# Mutational analysis of a minibinder against ubiquitin ligase sinat5

The target was ubiquitin ligase sinat5 from Gammaproteobacteria.

Target sequence: MAYQITCPSCQQEGLDPRFATTTCVHCAKQFNLVAYCPTCHAELERLQACGAVDYFCNSCNSMISKRQAEYKLTPV

Starting binder: SNSSFMTFRELVELIERIAKEGGGKSPKDVIYKLFSPLADDDPEFLEELAKAETVEDMVEVIEKNPEAQEKIRIILQNPKLIEKFIKMVRKFVS

Folding the sequences together gives this model.
């Protein structure tokens, strides 16, 4: 099952969190996506530049999955 | 046949050694902490992993899970990711 984030523009699940810049499959609006640690709220390192595996929190020294991360979306 | 810097089982052996040297966590607890996120939206995977009696039983659960294996394969091909994984282990057991 592919995990998708709710688009803040059209309110449908359509954003792929694997990418730092992601486009909603429903409304085509583009967002910059930053991921944060759910425990300490530090910005997460994206593992692998394109098509990220998951995230790493350098503060907690922990791998954070795409489902666990907290996301901030800003329009491009 | 691939360009991995170590095998999954070699990684598990290293994790077991670090856990035993640290003394604060059992090897099973460390392996659960490290590998459960790799297929964390699969409740059957999480249940099987949690109820496994030995490290070998846990390894077999992880080896059968395609999503976990794909992520492990990517990690093992990248020495920087291996280093981060080991750092996570050392922090967790200290």

All structures and binding outcomes described here came from computation, not experiment.

## Round 1

The mutations were Asp40Glu + Leu81Ala, and the predicted effect was a looser hold on the target. In the starting design, the first reference, binder loop residue Asp40 hydrogen-bonded to target Ser65, while Leu81 in helix 6 rested against target Leu47. The variant could not be placed reliably, and the effects of lengthening the acid and trimming the leucine were inseparable.

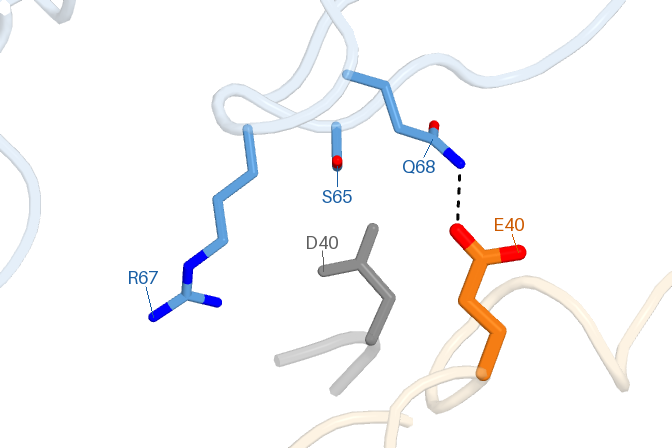
Asp40Glu near target Ser65, Arg67 and Gln68, with the old side chain gray, the new one orange and target residues blue. Each close-up shows one of several predicted models, with close polar atoms joined by dashes; some don't hold up in repeat predictions, and the text doesn't count them.

## Round 2

The modelled interface after Pro37Ser + Met88Leu was plausibly less stable. Binder Pro37 in helix 2 had grazed target Ser65, and Met88 in helix 6 had lain against target Asn61, Ser62 and Met63. Branched leucine may have fitted that surface poorly, but the pose was uncertain and serine could equally have been responsible.

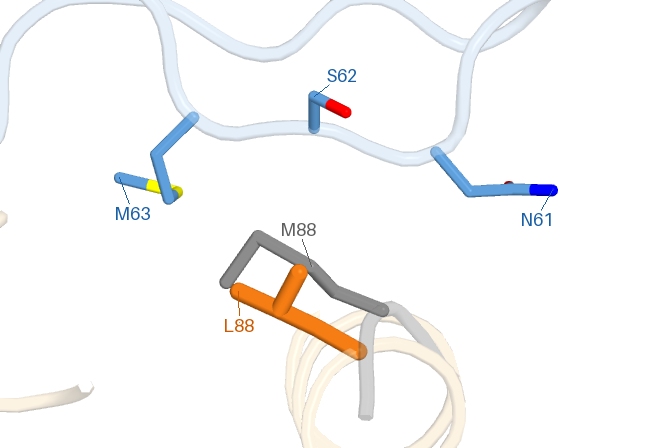
Met88Leu beside target Asn61, Ser62 and Met63.

## Round 3

The Lys33Leu + Lys84Asn variant's predicted engagement likely faded. Binder Lys33 in helix 2 had only brushed target Ser62. Lys84 in helix 6, however, had formed a salt bridge with target Glu45, packed against Leu47 and Phe56, and hydrogen-bonded to Asn58. Short, neutral asparagine could not supply that salt bridge, a possible cost, although no dependable pose emerged.

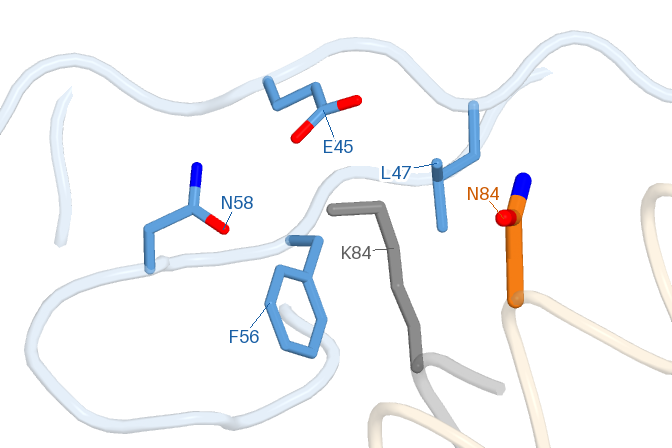
Lys84Asn with target Glu45, Leu47, Phe56 and Asn58.

## Round 4

With Asp40Leu + Lys87Met present, the binder's hold was predicted to loosen. Leucine lacked the carboxylate that suited the hydroxyl of target Ser65, and methionine removed the charge from binder Lys87, which had leaned on target Asn61 from helix 6. Either loss of polarity may have mattered; the new contacts were unresolved.

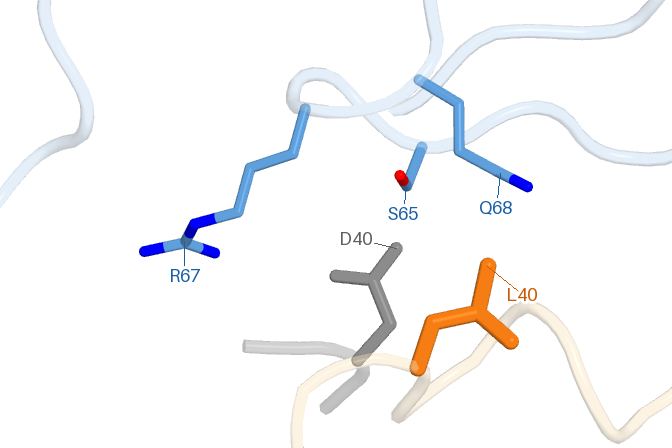
Asp40Leu near target Ser65, Arg67 and Gln68.

## Round 5

The mutations were Leu38Phe + Lys84Phe, and the computed effect was a looser hold. Binder Leu38 in helix 2 had lightly touched target Asp54 and Met63. A ring at binder position 84 might have suited target Leu47 and Phe56, but offered Glu45 no countercharge. The binding mode was too uncertain to assess either ring.

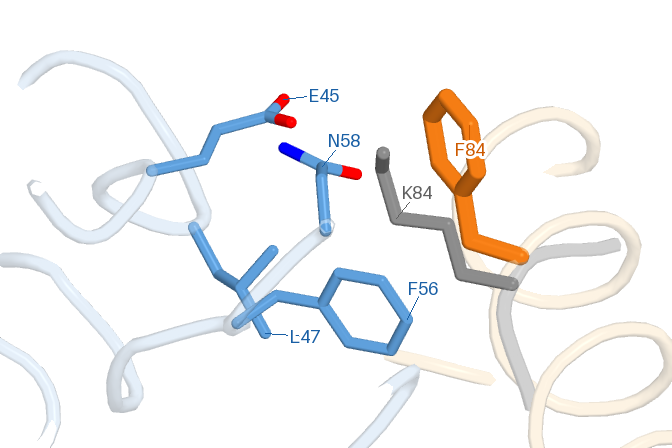
Lys84Phe, overlaid on the earlier design's pose, with target Glu45, Leu47, Phe56 and Asn58.

## Round 6

After Lys71His, the predicted interface was plausibly less stable. Binder Lys71 in helix 5 had packed against target Val53 and formed a salt bridge with Asp54, while lying near the like charge of Lys66. Mostly neutral histidine would ease that repulsion but give up the bridge, apparently a poor trade in this background. No reliable pose was obtained.

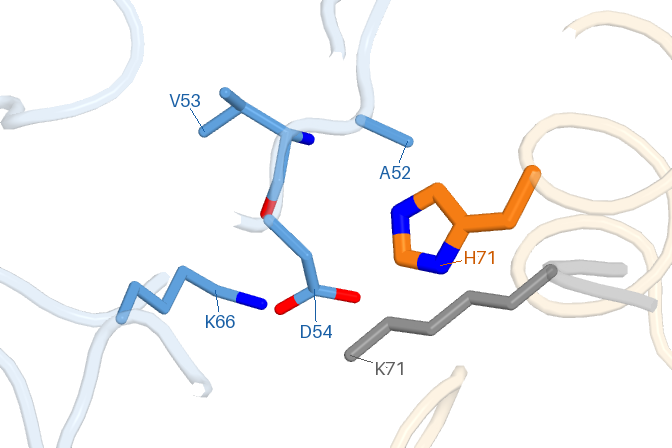
Lys71His among target Ala52, Val53, Asp54 and Lys66.

## Round 7

Predicted engagement of the Lys84Glu + Lys87Pro variant likely faded. The first mutation put a negative charge where the binder had paired with target Glu45. The second replaced the lysine touching target Asn61 with proline, which tends to disrupt helices. Both were plausible liabilities, though the pose remained undetermined.

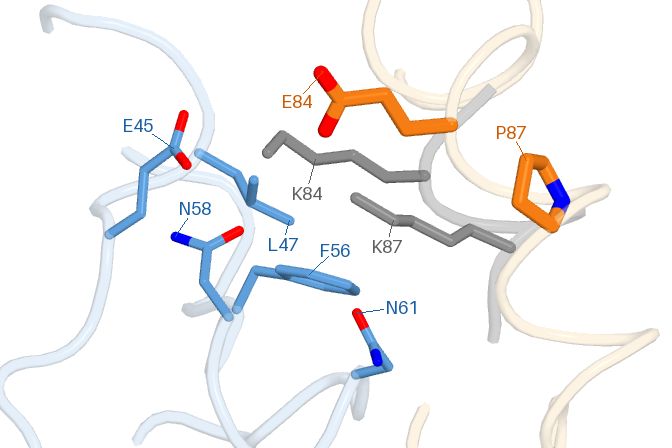
Lys84Glu + Lys87Pro, overlaid on the earlier design's pose, with target Glu45, Leu47, Phe56, Asn58 and Asn61.

## Round 8

Given Lys71His + Lys87Arg, the binder's hold was expected to loosen. Arginine preserved the positive charge facing target Asn61, while histidine again gave up the salt bridge to target Asp54. The variant had no trustworthy pose. Since Lys71His alone had also fallen below the reference, arginine could not be blamed, but it provided no rescue.

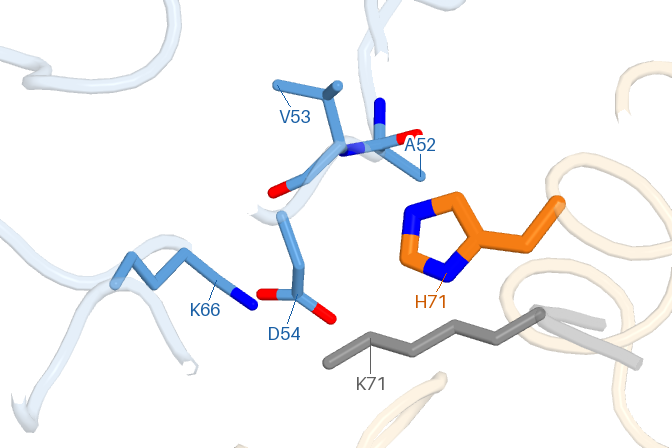
Lys71His with target Ala52, Val53, Asp54 and Lys66.

## Round 9

The mutation was Arg73Ala, and the predicted hold was neither appreciably tighter nor looser. Binder Arg73 in helix 5 had made no consistent target contact, so shortening it presumably cost little. The variant's placement was uncertain, and the mutation was not retained.

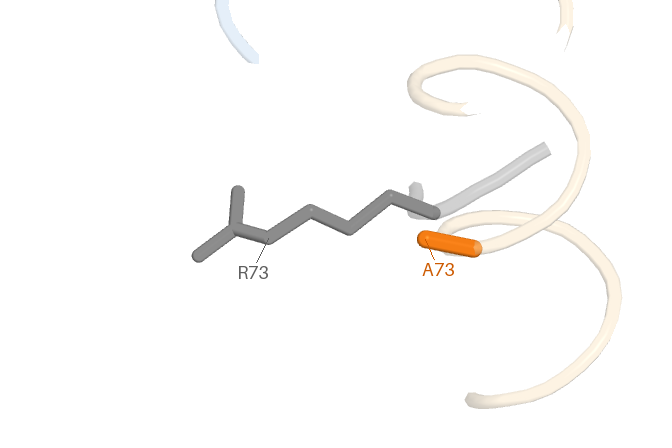
Arg73Ala, with no target residue close enough to be drawn.

## Round 10

The computed interface after Leu38Ala + Lys84Glu was plausibly less stable. Alanine withdrew most of the binder side chain near target Asp54 and Met63, and glutamate again risked repelling target Glu45. Without a well-defined pose, neither explanation could be checked. The starting design remained the reference.

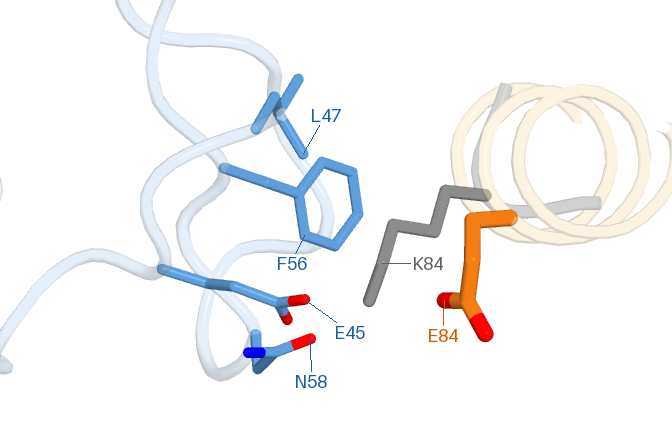
Lys84Glu, overlaid on the earlier design's pose, with target Glu45, Leu47, Phe56 and Asn58.

## Round 11

The Pro37Ile + Lys71His variant's predicted engagement likely intensified, and it became the reference. Where proline had skimmed target Ser65, binder Ile37 packed against Met63, Ile64 and Ser65. Binder His71 touched and hydrogen-bonded to target Asp54, replacing the salt bridge. Binder Leu38 also gained packing with target Met63, and Ile74 with target Leu47 and Gln48, although binder Lys91 left target Asn61.

Because Lys71His alone had been unfavorable, Pro37Ile made the difference, perhaps by seating helix 2 on the nonpolar surface of target Met63 and Ile64. Whether it needed the histidine was untested.

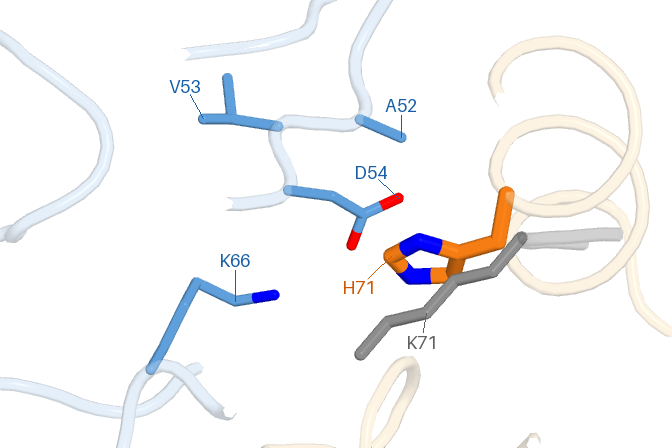
Lys71His beside target Ala52, Val53, Asp54 and Lys66.

## Round 12

With Asp41Lys + Glu70Gln, the hold was predicted to loosen greatly. Binder loop residue Asp41 had lightly contacted target Met1, Ala2, Tyr3, Lys66 and Arg67, and Glu70 in helix 5 had rested on target Cys50. A lysine near that basic pair may have been repelled, but the pose was unresolved and glutamine's share was unknown.

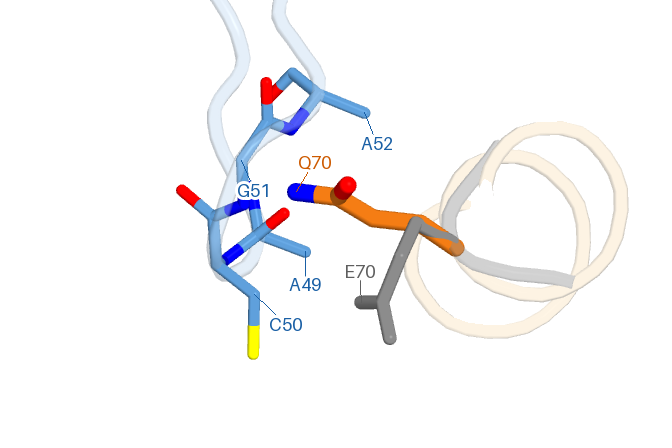
Glu70Gln, overlaid on the earlier design's pose, with target Ala49, Cys50, Gly51 and Ala52.

## Round 13

The mutations were Leu38Phe + Asp41Glu, and the modelled effect was a looser hold. Binder Leu38 had packed against target Asp54 and Met63, its backbone hydrogen-bonding to target Lys66. The rigid ring may have crowded that site, or the longer acid may have fitted poorly near the target's N-terminus. Neither could be located reliably.

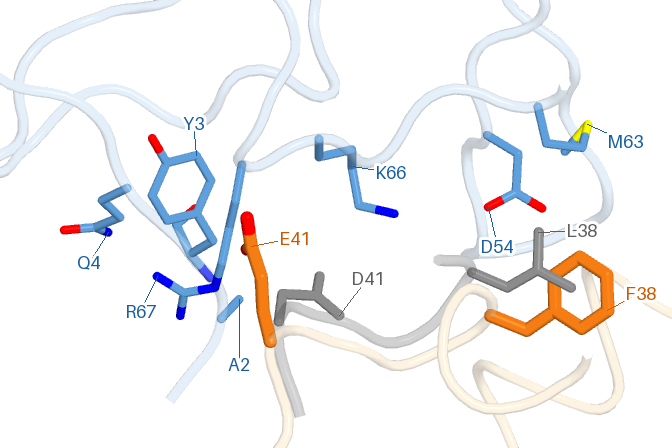
Leu38Phe + Asp41Glu, overlaid on the earlier design's pose, with target Ala2, Tyr3, Gln4, Asp54, Met63, Lys66 and Arg67.

## Round 14

After Asp40Glu, the predicted interface was plausibly far more stable, and the variant became the reference. Binder Glu40 kept the hydrogen bond to target Ser65 and the packing against Arg67. It added packing with Ser65 and a hydrogen bond to the Lys66 backbone, while its own backbone no longer bonded to Arg67. Binder Asp41 settled against target Met1 and Ala2 and hydrogen-bonded to the Tyr3 backbone.

The extra methylene probably let the carboxylate reach further into this target loop. The decline in round 1 may therefore have reflected Leu81Ala or the different background.

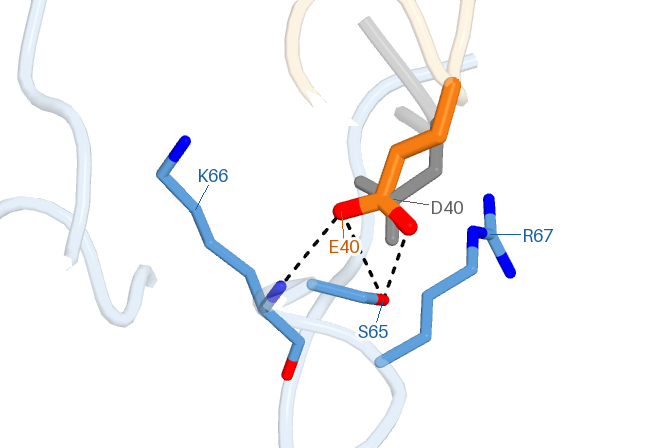
Asp40Glu against target Ser65, Lys66 and Arg67.

## Round 15

Predicted engagement of the Met88Thr variant likely remained steady, and the reference was unchanged. Binder Thr88 lost methionine's contact with target Asn61, kept Ser62 and Met63, and hydrogen-bonded to the Met63 backbone. Binder Lys84 gained packing with target Leu47, while Leu38 lost it with target Met63. The gains and losses apparently balanced.

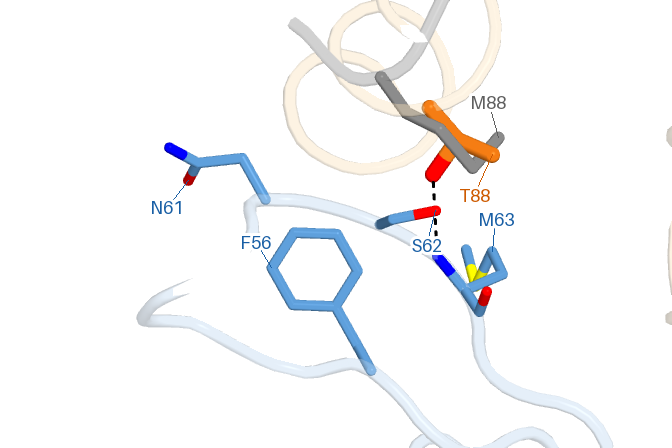
Met88Thr near target Phe56, Asn61, Ser62 and Met63.

## Round 16

With Leu38Met + Leu81Asn present, the hold was expected to tighten, and both mutations entered the reference. Binder Met38 packed against target Asp54 and Met63, as leucine had. Binder Asn81 only grazed target Leu47, and Lys84 lost its hydrogen bond to target Asn58. Flexible methionine may have fitted more comfortably, but the contacts did not explain the gain and neither mutation was tested alone.

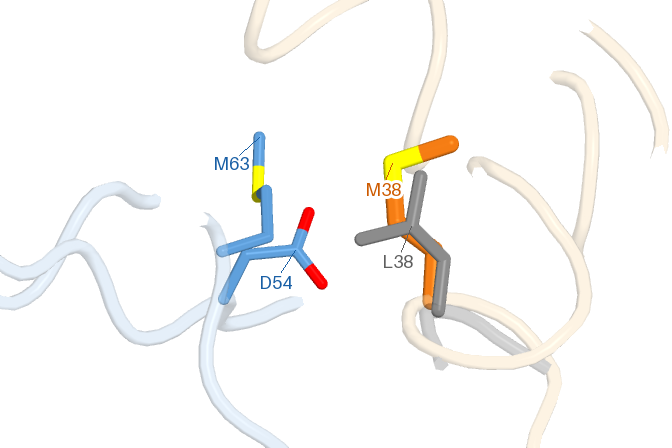
Leu38Met against target Asp54 and Met63.

## Round 17

The mutations were Glu40Asp + Met88Thr, and the predicted effect was a looser hold. Binder Asp40 still engaged target Ser65 and Arg67 but lost the bond to the Lys66 backbone. Binder Asp41 lost target Met1, Ala2 and its salt bridge with Arg67. Thr88 retained only target Met63, and new contacts from helix 2 did not compensate. Since Met88Thr had been neutral earlier, the shorter acid was the likelier cause.

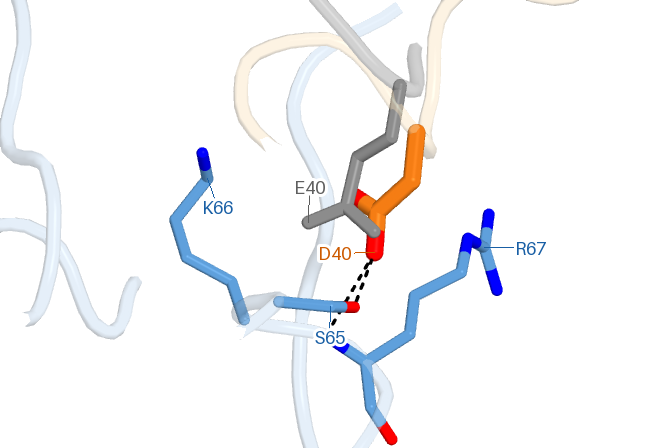
Glu40Asp with target Ser65, Lys66 and Arg67.

## Round 18

The modelled interface after Glu40Asp + Lys84Leu was plausibly far less stable. Binder Asp40 hydrogen-bonded to target Ser65 and Gln68 but lost glutamate's packing and its bond to the Lys66 backbone. Binder Leu84 kept target Phe56 while forfeiting Leu47 and the Glu45 salt bridge. Binder Met38 left target Asp54, and Asp41 left target Met1 and Ala2. Weakening both the loop and helix 6 probably outweighed new packing elsewhere, including against target Ala49 and Ala52.

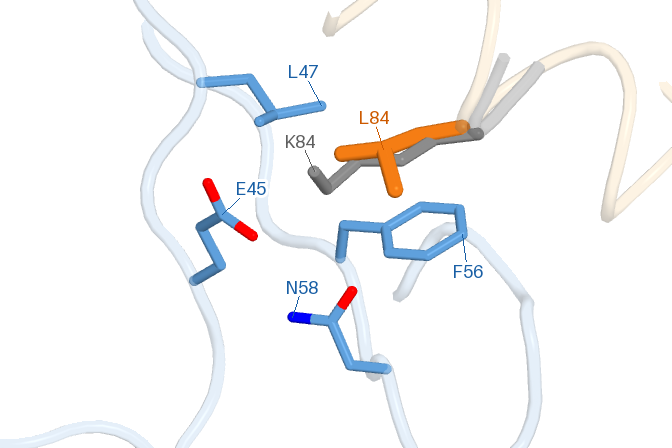
Lys84Leu with target Glu45, Leu47, Phe56 and Asn58.

## Round 19

The Ile37Leu + Met38His variant's predicted engagement likely faded sharply. Binder Ile37 had packed against target Met63 and Ile64, whereas Leu37 merely brushed Met63 and Ser65. Binder His38 lost target Met63 and scarcely reached Asp54. The binder loop also loosened from target Ser65, Lys66 and Met1. Altered branching, a polar ring or both may have unseated helix 2.

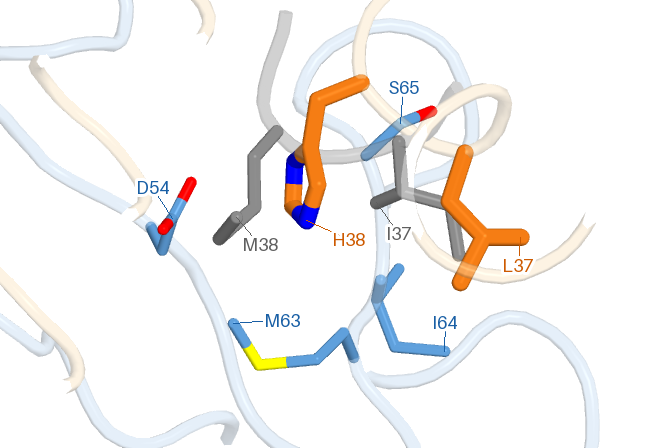
Ile37Leu + Met38His near target Asp54, Met63, Ile64 and Ser65.

## Final design

The best design was the round 16 reference, carrying Pro37Ile + Leu38Met + Asp40Glu + Lys71His + Leu81Asn. It was predicted to bind far better than the starting design, with a confidently modelled interface.

Final binder: SNSSFMTFRELVELIERIAKEGGGKSPKDVIYKLFSIMAEDDPEFLEELAKAETVEDMVEVIEKNPEAQEHIRIILQNPKNIEKFIKMVRKFVS

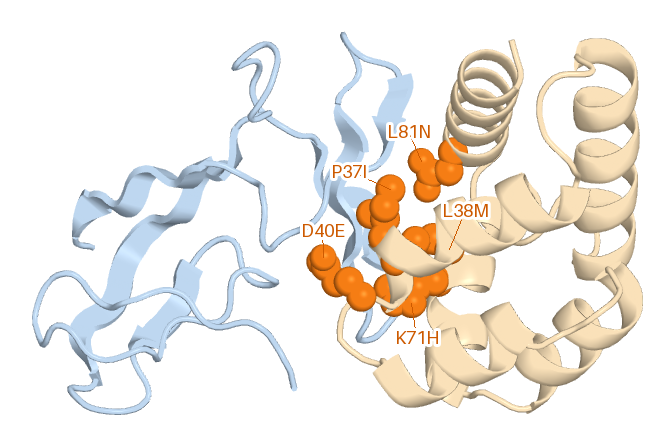
The final complex, with the target pale blue, the binder pale orange and side chains differing from the start as orange spheres.

## What the predictions favored

Around target Met63, the predictions favored nonpolar binder residues: isoleucine at 37, methionine at 38, and methionine at 88, where threonine had done about as well. In the binder loop they favored glutamate at 40, reaching target Ser65 and the Lys66 backbone, and aspartate at 41, pairing with target Arg67 and meeting the N-terminus.

Binder Ile74, never mutated, covered the target from Leu47 to Ala49 and Ala52 to Asp54. His71 offered target Asp54 a hydrogen bond but featured in a gain only alongside Ile37. Lys84 suited a mixed site, its charge meeting target Glu45 and its aliphatic stem Leu47 and Phe56. Binder Lys87 and Lys91 added contacts with target Asn61 and Cys60, respectively.

The predictions argued against replacing binder Lys84, reversing the charge at 41, shortening Glu40, or placing a ring or alanine at 38. Those cautions rested mostly on paired mutations, so individual contributions remained uncertain.